The target is the leucine-responsive regulatory protein of Gammaproteobacteria.

Target sequence: MYNIDDYDLKILTLLQANGRLTNQELSELIGLSASQCSRRRIALEQAQLILGYHARLARMPPGRRCLA

Starting nanobody, numbered sequentially along the chain: QVQLVESGGGLAKPGGSLRLSCVATGTIHTILMMGWYRQAPGKDRELVAEILNDGYKIYADSVKGRFTISRDDAKNAVYLQMSDLKSEDTAVYYCNIIQYKSTSSGNKISKYWGQGTRVTVSS

Predicted starting complex, target first:
Amino acid sequence: MYNIDDYDLKILTLLQANGRLTNQELSELIGLSASQCSRRRIALEQAQLILGYHARLARMPPGRRCLA
Amino acid sequence: QVQLVESGGGLAKPGGSLRLSCVATGTIHTILMMGWYRQAPGKDRELVAEILNDGYKIYADSVKGRFTISRDDAKNAVYLQMSDLKSEDTAVYYCNIIQYKSTSSGNKISKYWGQGTRVTVSS
Repeated sequence: MYNIDDYDLKILTLLQANGRLTNQELSELIGLSASQCSRRRIALEQAQLILGYHARLARMPPGRRCLA
Repeated sequence: QVQLVESGGGLAKPGGSLRLSCVATGTIHTILMMGWYRQAPGKDRELVAEILNDGYKIYADSVKGRFTISRDDAKNAVYLQMSDLKSEDTAVYYCNIIQYKSTSSGNKISKYWGQGTRVTVSS
């Protein structure tokens, strides 16, 4: 069982706003090393506190796709 | 462009109290975190207290039970009530915010600092 701490909460807050943040960007925002941010991010994913990363798409007309 | 206006610093006696205020002005979007850092001469800047967008409060161990952070979202302000002040609290205190802006190319996260307000605790 993974217990989250204050740094984990900050990582979750930031990633919810921008899931494309790199570990270096997280490091600069919260003051941990990039390697520590990487380990914490992986642990949060493995603990299912981060369920995934998804694009928010504009609404598209149904049933049409242009292919070459 | 965001400006942070800090106030409330000054001289205090040991055991005394001060209240720091910081108001964010300019182009304000969604604030994710607001907080206070401090830097004593010859030392690195350290986190003192921070409040997250859901209201969760973070404190350095050295200030737990003595300092209280709060925010006023309507004013884009963050406050630090400092009680039971000690000489080791002497430092320049910096307001900090992290905000995001939703743009057509994605969400931009930006970090802003105030100019600092000096707190001196001496007998």

All structures and changes in binding described here are computed predictions, not measurements.

## Round 1: Leu32 and Ile58

Leu32→Asn + Ile58→Leu ranks far lower than the starting design, which remains the incumbent. Originally, Leu32 in CDR1 rests against the target's Ala17, and Ile58 in CDR2 against its Asp6 and Lys10. The variant cannot be placed reliably. Making a hydrophobic contact polar could be costly, as could moving the branch point at position 58, but the effects cannot be separated.

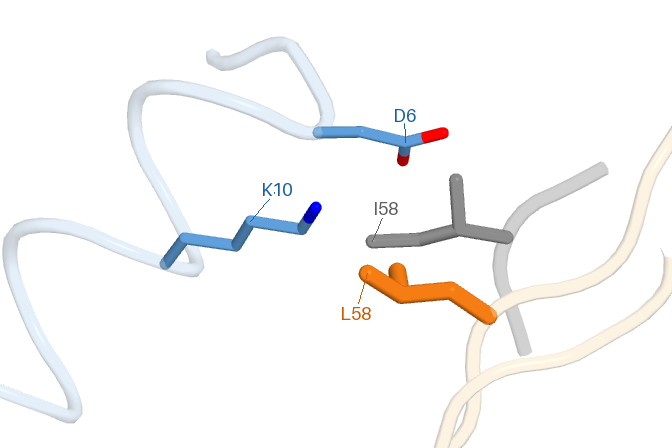
Ile58→Leu beside target Asp6 and Lys10, with the old side chain in gray, the new one in orange and target residues in blue. Throughout, dashed lines are the polar contacts of just the one model drawn; a bond that most other predictions lack is treated as absent in the text.

## Round 2: Leu32 and Met33

The calculation strongly disfavors Leu32→Tyr + Met33→Val. In the incumbent these CDR1 neighbors cover a stretch of target helix, Leu32 at Ala17 and Met33 across Lys10, Thr13 and Leu14. No dependable complex emerges for the variant. Tyrosine may be too bulky here, or valine too short.

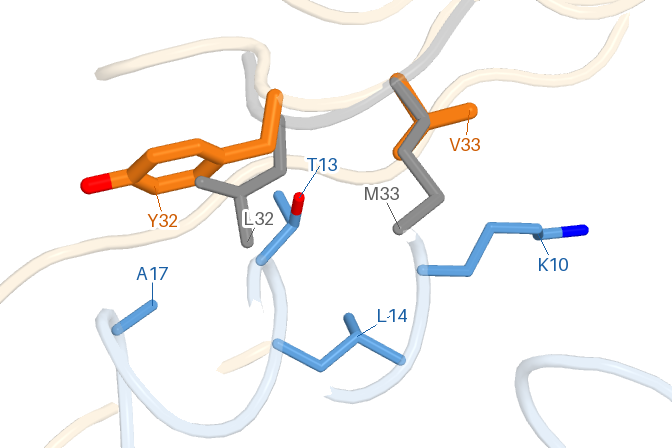
Leu32→Tyr + Met33→Val, overlaid on the incumbent's pose, with target Lys10, Thr13, Leu14 and Ala17.

## Round 3: Leu52

Leu52→Phe is predicted to weaken binding. This CDR2 leucine only grazes the target's Leu9, Lys10 and Thr13, so a larger side chain might seem able to fill the gap. Instead the binding mode becomes uncertain, which suggests that a rigid aromatic ring fits the space poorly.

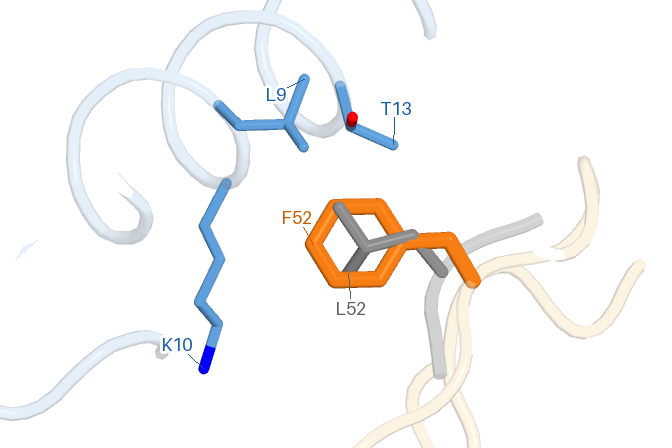
Leu52→Phe near target Leu9, Lys10 and Thr13.

## Round 4: Tyr56 and Ile109

With Tyr56→Ile + Ile109→Trp, the nanobody is predicted to bind much more weakly. Tyr56 in CDR2 had hydrogen-bonded to target Asp6 and leaned on Leu9, while Ile109 in CDR3 sat among target Leu14, Asn18, Leu21 and Leu29. The variant finds no convincing orientation. Isoleucine cannot supply the tyrosine's hydrogen bond, and tryptophan may overfill the leucine-rich patch.

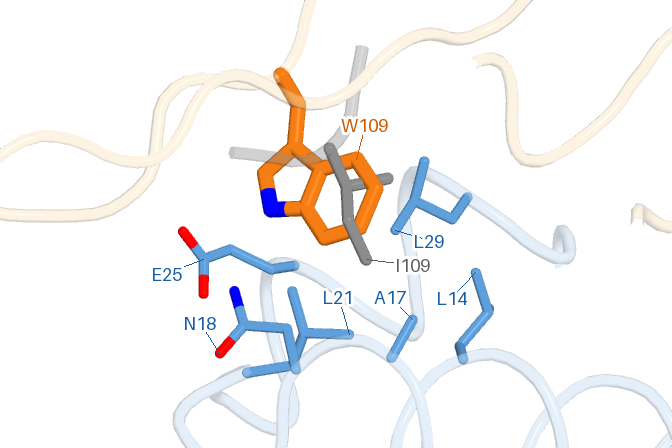
Ile109→Trp among target Leu14, Ala17, Asn18, Leu21, Glu25 and Leu29.

## Round 5: Met33 and Ile109

Met33→Tyr + Ile109→Gln ranks far below the incumbent. The new model is too uncertain to read, but the old contacts offer plausible reasons. A stiff ring replaces the flexible methionine against target Lys10, Thr13 and Leu14, and a polar amide replaces isoleucine among target leucines whose side chains offer it no hydrogen bonds.

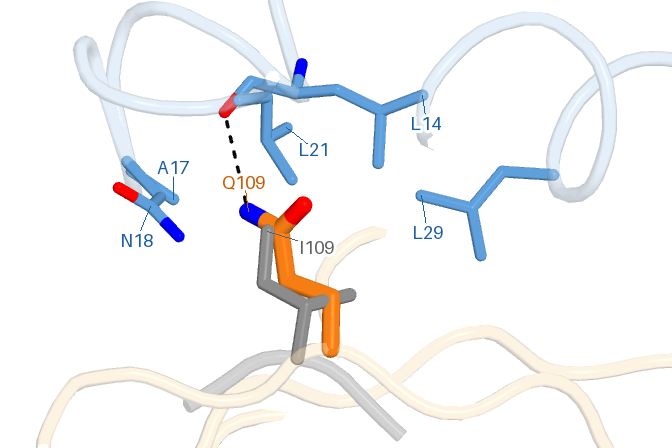
Ile109→Gln with target Leu14, Ala17, Asn18, Leu21 and Leu29.

## Round 6: Met33 and Ser110

Met33→Ile + Ser110→Arg ranks higher, and both replacements enter the incumbent. Ile33 keeps the contact with target Lys10 but gives up Thr13 and Leu14. Position 110 in CDR3 has no persistent contact before or after, and the binder's Asn107 loses its hydrogen bond to the backbone of target Ala17. These contacts do not explain the gain, and neither replacement can be credited alone.

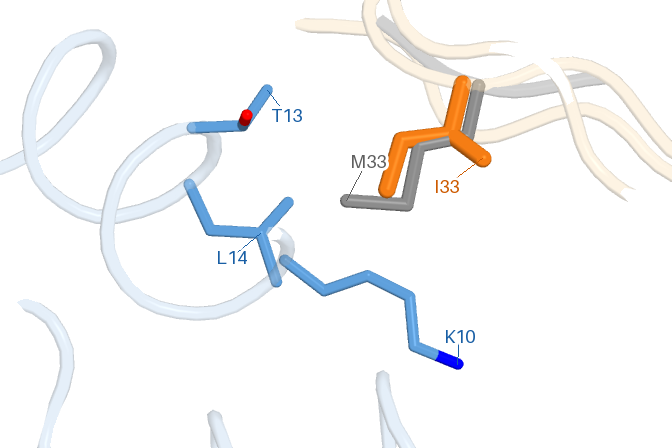
Met33→Ile facing target Lys10, Thr13 and Leu14.

## Round 7: Tyr56 and Ile58

Tyr56→Leu + Ile58→Asp is predicted to weaken binding greatly. It removes the hydroxyl that bonded to target Asp6 and puts a carboxylate where Ile58 lay against Asp6 and Lys10. Although aspartate could pair with the lysine, repulsion from Asp6 and lost nonpolar surface may outweigh that. There is no trustworthy pose in which to check.

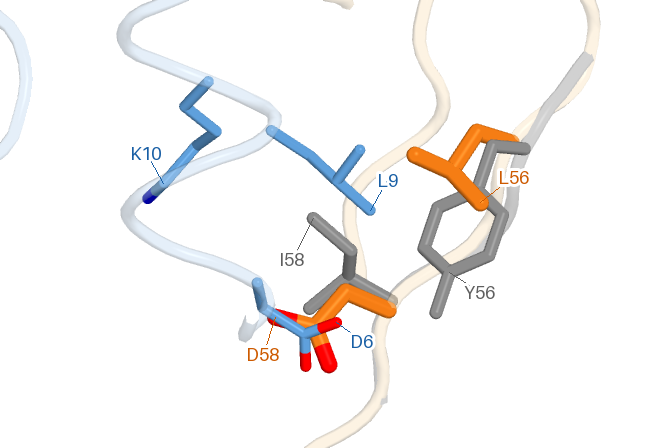
Tyr56→Leu + Ile58→Asp, superimposed on the incumbent's pose, with target Asp6, Leu9 and Lys10.

## Round 8: Leu32 and Leu52

Leu32→Ile + Leu52→Thr is disfavored by the calculation. Ile32 reaches target Leu14 as well as Ala17, while position 52, which in the incumbent now rests on target Leu9, switches to Thr13. Elsewhere, the binder's Ile33 leaves Lys10, its Tyr56 loses the bond to Asp6, and its Lys111 loses a hydrogen bond to the backbone of target Glu28. The new packing seems to come at the expense of the wider fit.

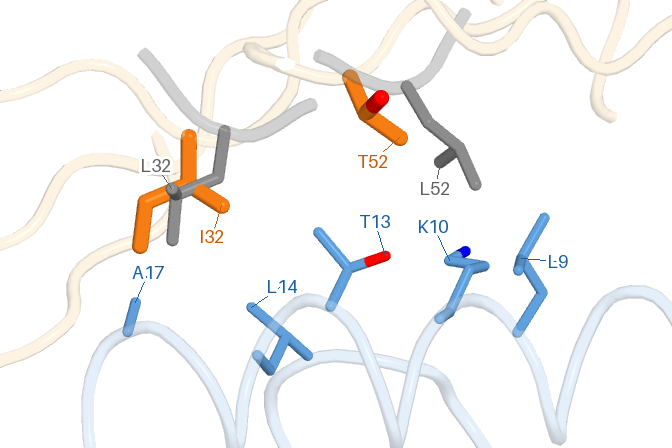
Leu32→Ile + Leu52→Thr along target Leu9, Lys10, Thr13, Leu14 and Ala17.

## Round 9: Ser102

Ser102→Arg leaves the ranking essentially unchanged and is not carried forward. Neither side chain at this CDR3 position engages the target steadily, which fits the neutral result. The binder's Asn107 picks up packing against target Asn18, without evident benefit.

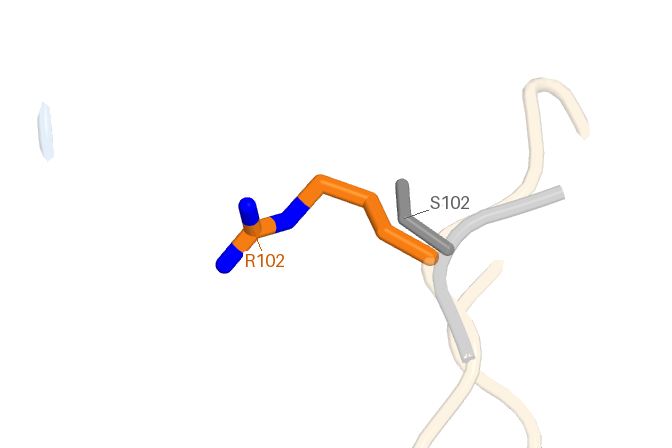
Ser102→Arg, with no target residue close enough to draw.

## Round 10: Tyr56 and Ile109

The variant carrying Tyr56→Asp + Ile109→Leu ranks lower. Leu109 preserves the contacts with target Leu14, Asn18, Leu21 and Leu29. Asp56 still touches target Leu9 but makes no bond to Asp6, which it may repel. The binder's Asn107 regains its bond to Ala17 and packs against Asn18, while its Lys111 lets go of Glu28. Position 56 is the likelier cause, though it is not tested alone.

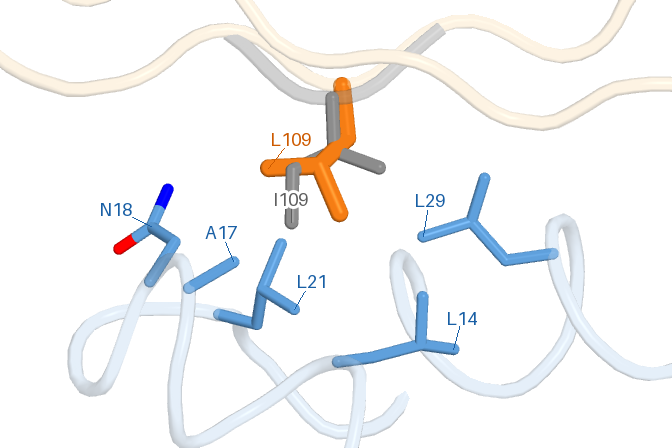
Ile109→Leu among target Leu14, Ala17, Asn18, Leu21 and Leu29.

## Round 11: Glu50

Glu50→Leu is predicted to bind far more weakly. The CDR2 glutamate lies against target Lys10 and forms a salt bridge with it. Leucine has comparable bulk but no charge, and with it the complex is no longer well defined. Because this is a single replacement, it is good evidence that the charge pair matters.

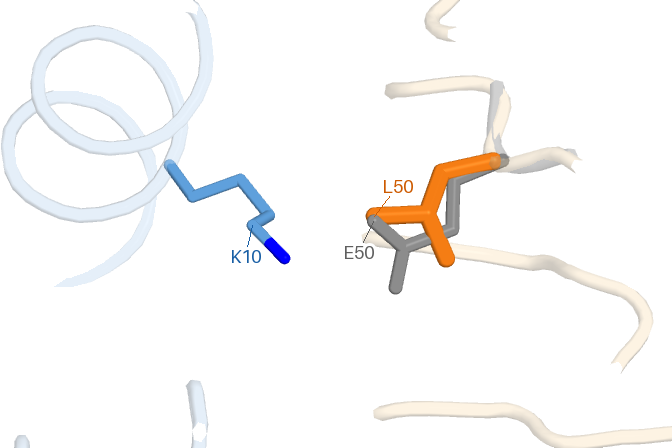
Glu50→Leu, laid onto the incumbent's pose, beside target Lys10.

## Round 12: Asn53 and Tyr100

Asn53→Ile + Tyr100→Val is predicted to strengthen binding, and the pair is carried forward. Position 53 in CDR2 only brushes target Thr13, before and after. In CDR3, valine keeps the tyrosine's contact with target Ala17, and Asn107 recovers its hydrogen bond to that alanine's backbone. A smaller side chain may let the loop settle better, but Ile53 could also contribute.

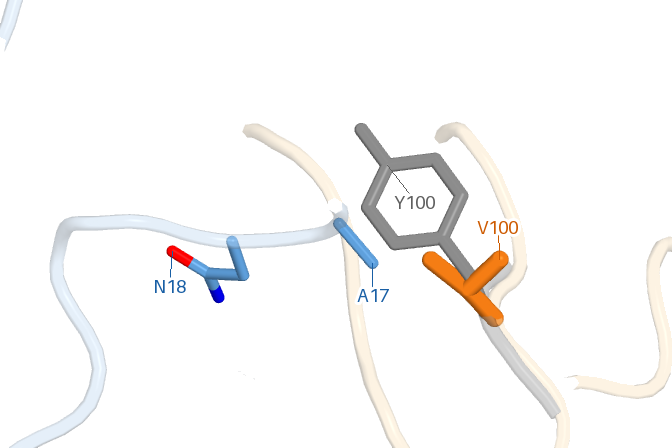
Tyr100→Val next to target Ala17 and Asn18.

## Round 13: Leu32 and Tyr56

Leu32→Val + Tyr56→Phe ranks much lower. Val32 meets target Leu14 instead of Ala17, and Phe56 keeps target Leu9 but lacks the hydroxyl for Asp6.

The whole nanobody shifts. Its Leu52 moves from Leu9 to Lys10 and Thr13, and its Asp54 gains a hydrogen bond to Thr13, while its Ile33 and Ile98 lose hold of Lys10 and Leu29 respectively. Together, these conservative trims apparently disturb how the binder sits on the helices.

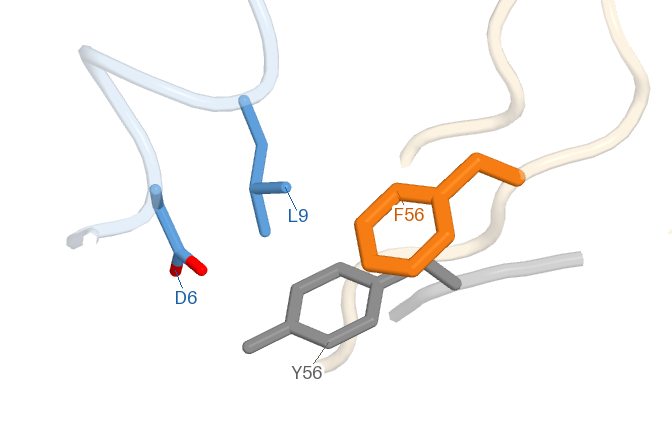
Tyr56→Phe with target Asp6 and Leu9.

## Round 14: Lys57 and Ser104

The calculation heavily disfavors Lys57→Leu + Ser104→Ala. Neither Lys57 in CDR2 nor Ser104 in CDR3 has a lasting contact with the target, yet the variant has no reliable placement. The contacts offer no explanation, although an effect on loop conformation is possible.

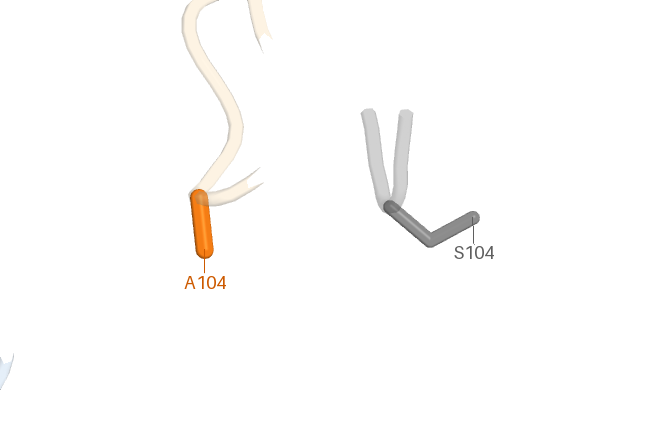
Ser104→Ala, overlaid on the incumbent's pose, with no target residue near enough to show.

## Round 15: Asn107 and Ile109

Asn107→Val + Ile109→Leu is predicted to weaken binding sharply. In the incumbent, Asn107 bonds to the backbone of target Ala17 and, through its own backbone, to Asn18, while Ile109 occupies the adjoining leucine patch. The variant's pose is unresolved. Valine cannot make a side-chain hydrogen bond, and Leu109 kept its contacts in round 10, so suspicion falls on Val107. That earlier variant also ranked lower, however, so leucine is not cleared.

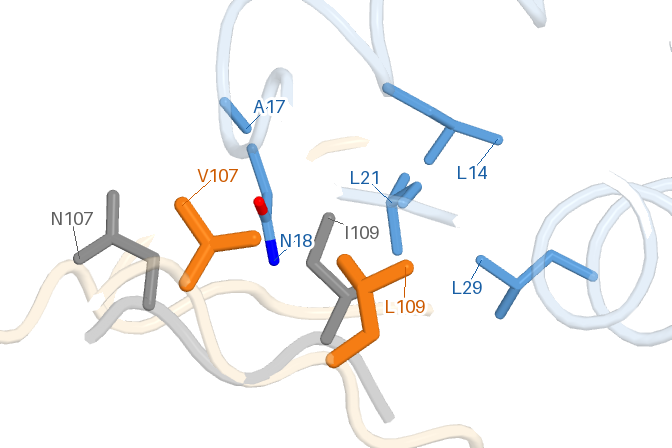
Asn107→Val + Ile109→Leu, superimposed on the incumbent's pose, with target Leu14, Ala17, Asn18, Leu21 and Leu29.

## Round 16: Gln99

With Gln99→Ala, the nanobody is predicted to bind more tightly and becomes the incumbent. Neither residue at this CDR3 position holds a steady contact with the target. Nearby, the binder's Val100 loses its packing against target Ala17, and Asn107 its hydrogen bond to the same residue. The gain belongs to this replacement but is not explained by the contacts, and may come from the shape of the loop.

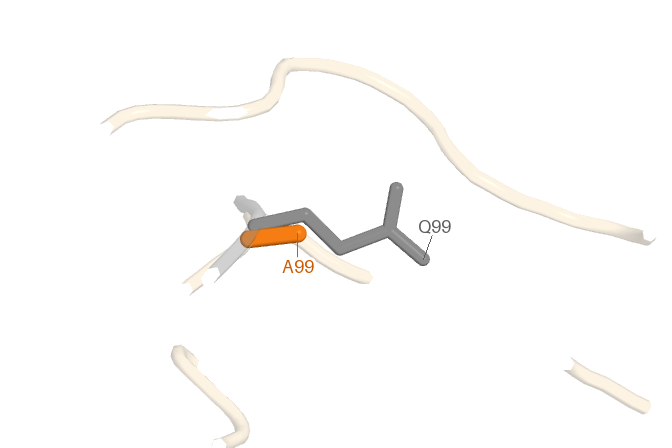
Gln99→Ala, with no target residue within drawing range.

## Round 17: Glu50

Glu50→Val ranks far lower, and the incumbent stands. Like leucine, valine cannot form the salt bridge to target Lys10, and again no credible pose results. Similar outcomes from differently shaped hydrophobic residues point to the missing charge.

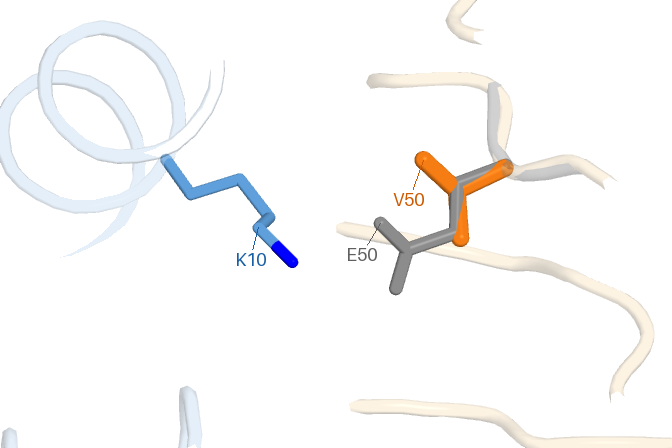
Glu50→Val, placed on the incumbent's pose, beside target Lys10.

## The final design and what the predictions favor

The best design is that of round 16, which ranks far higher than the start and carries Met33→Ile + Asn53→Ile + Gln99→Ala + Tyr100→Val + Ser110→Arg. Its interface is predicted with moderate confidence.

Final sequence: QVQLVESGGGLAKPGGSLRLSCVATGTIHTILIMGWYRQAPGKDRELVAEILIDGYKIYADSVKGRFTISRDDAKNAVYLQMSDLKSEDTAVYYCNIIAVKSTSSGNKIRKYWGQGTRVTVSS

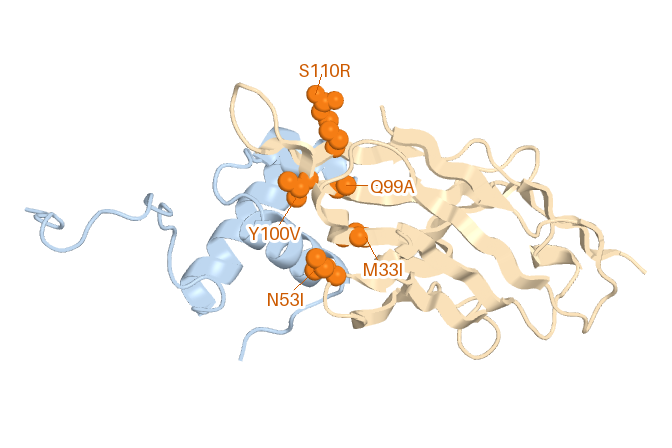
The final complex, with the target in pale blue, the binder in pale orange and side chains that differ from the start as orange spheres.

The predictions favor a binder that surrounds target Lys10, with Glu50 supplying the opposite charge and Ile33 and Ile58 providing aliphatic packing. The glutamate has the clearest support, since both single replacements of it rank far lower. Along the same helix, the binder's Leu52 and Tyr56 cover Leu9, and its Leu32 covers Ala17. Every variant that changes Leu32 or Tyr56 ranks lower, though always with a second replacement present. The tyrosine's bond to Asp6 is not among the final contacts, so its value may go beyond the hydroxyl.

In CDR3, the favored arrangement has medium-sized hydrophobic side chains, Ile98 on target Leu29 and Ile109 on Asn18, Leu21 and Leu29, with Lys111 donating hydrogen bonds to the target backbone at Glu28 and Leu29. Asn107 seems worth keeping, although its bond to Ala17 comes and goes among the improved designs. Alanine is preferred to glutamine at position 99, just outside the contact surface.

On these predictions, it is best to avoid removing the charge at binder position 50 or placing an aromatic ring at 52. Paired replacements argue more tentatively against large rings at 32, 33 and 109, polar residues at 32 and 109, and acidic residues at 56 and 58, beside the target's Asp6.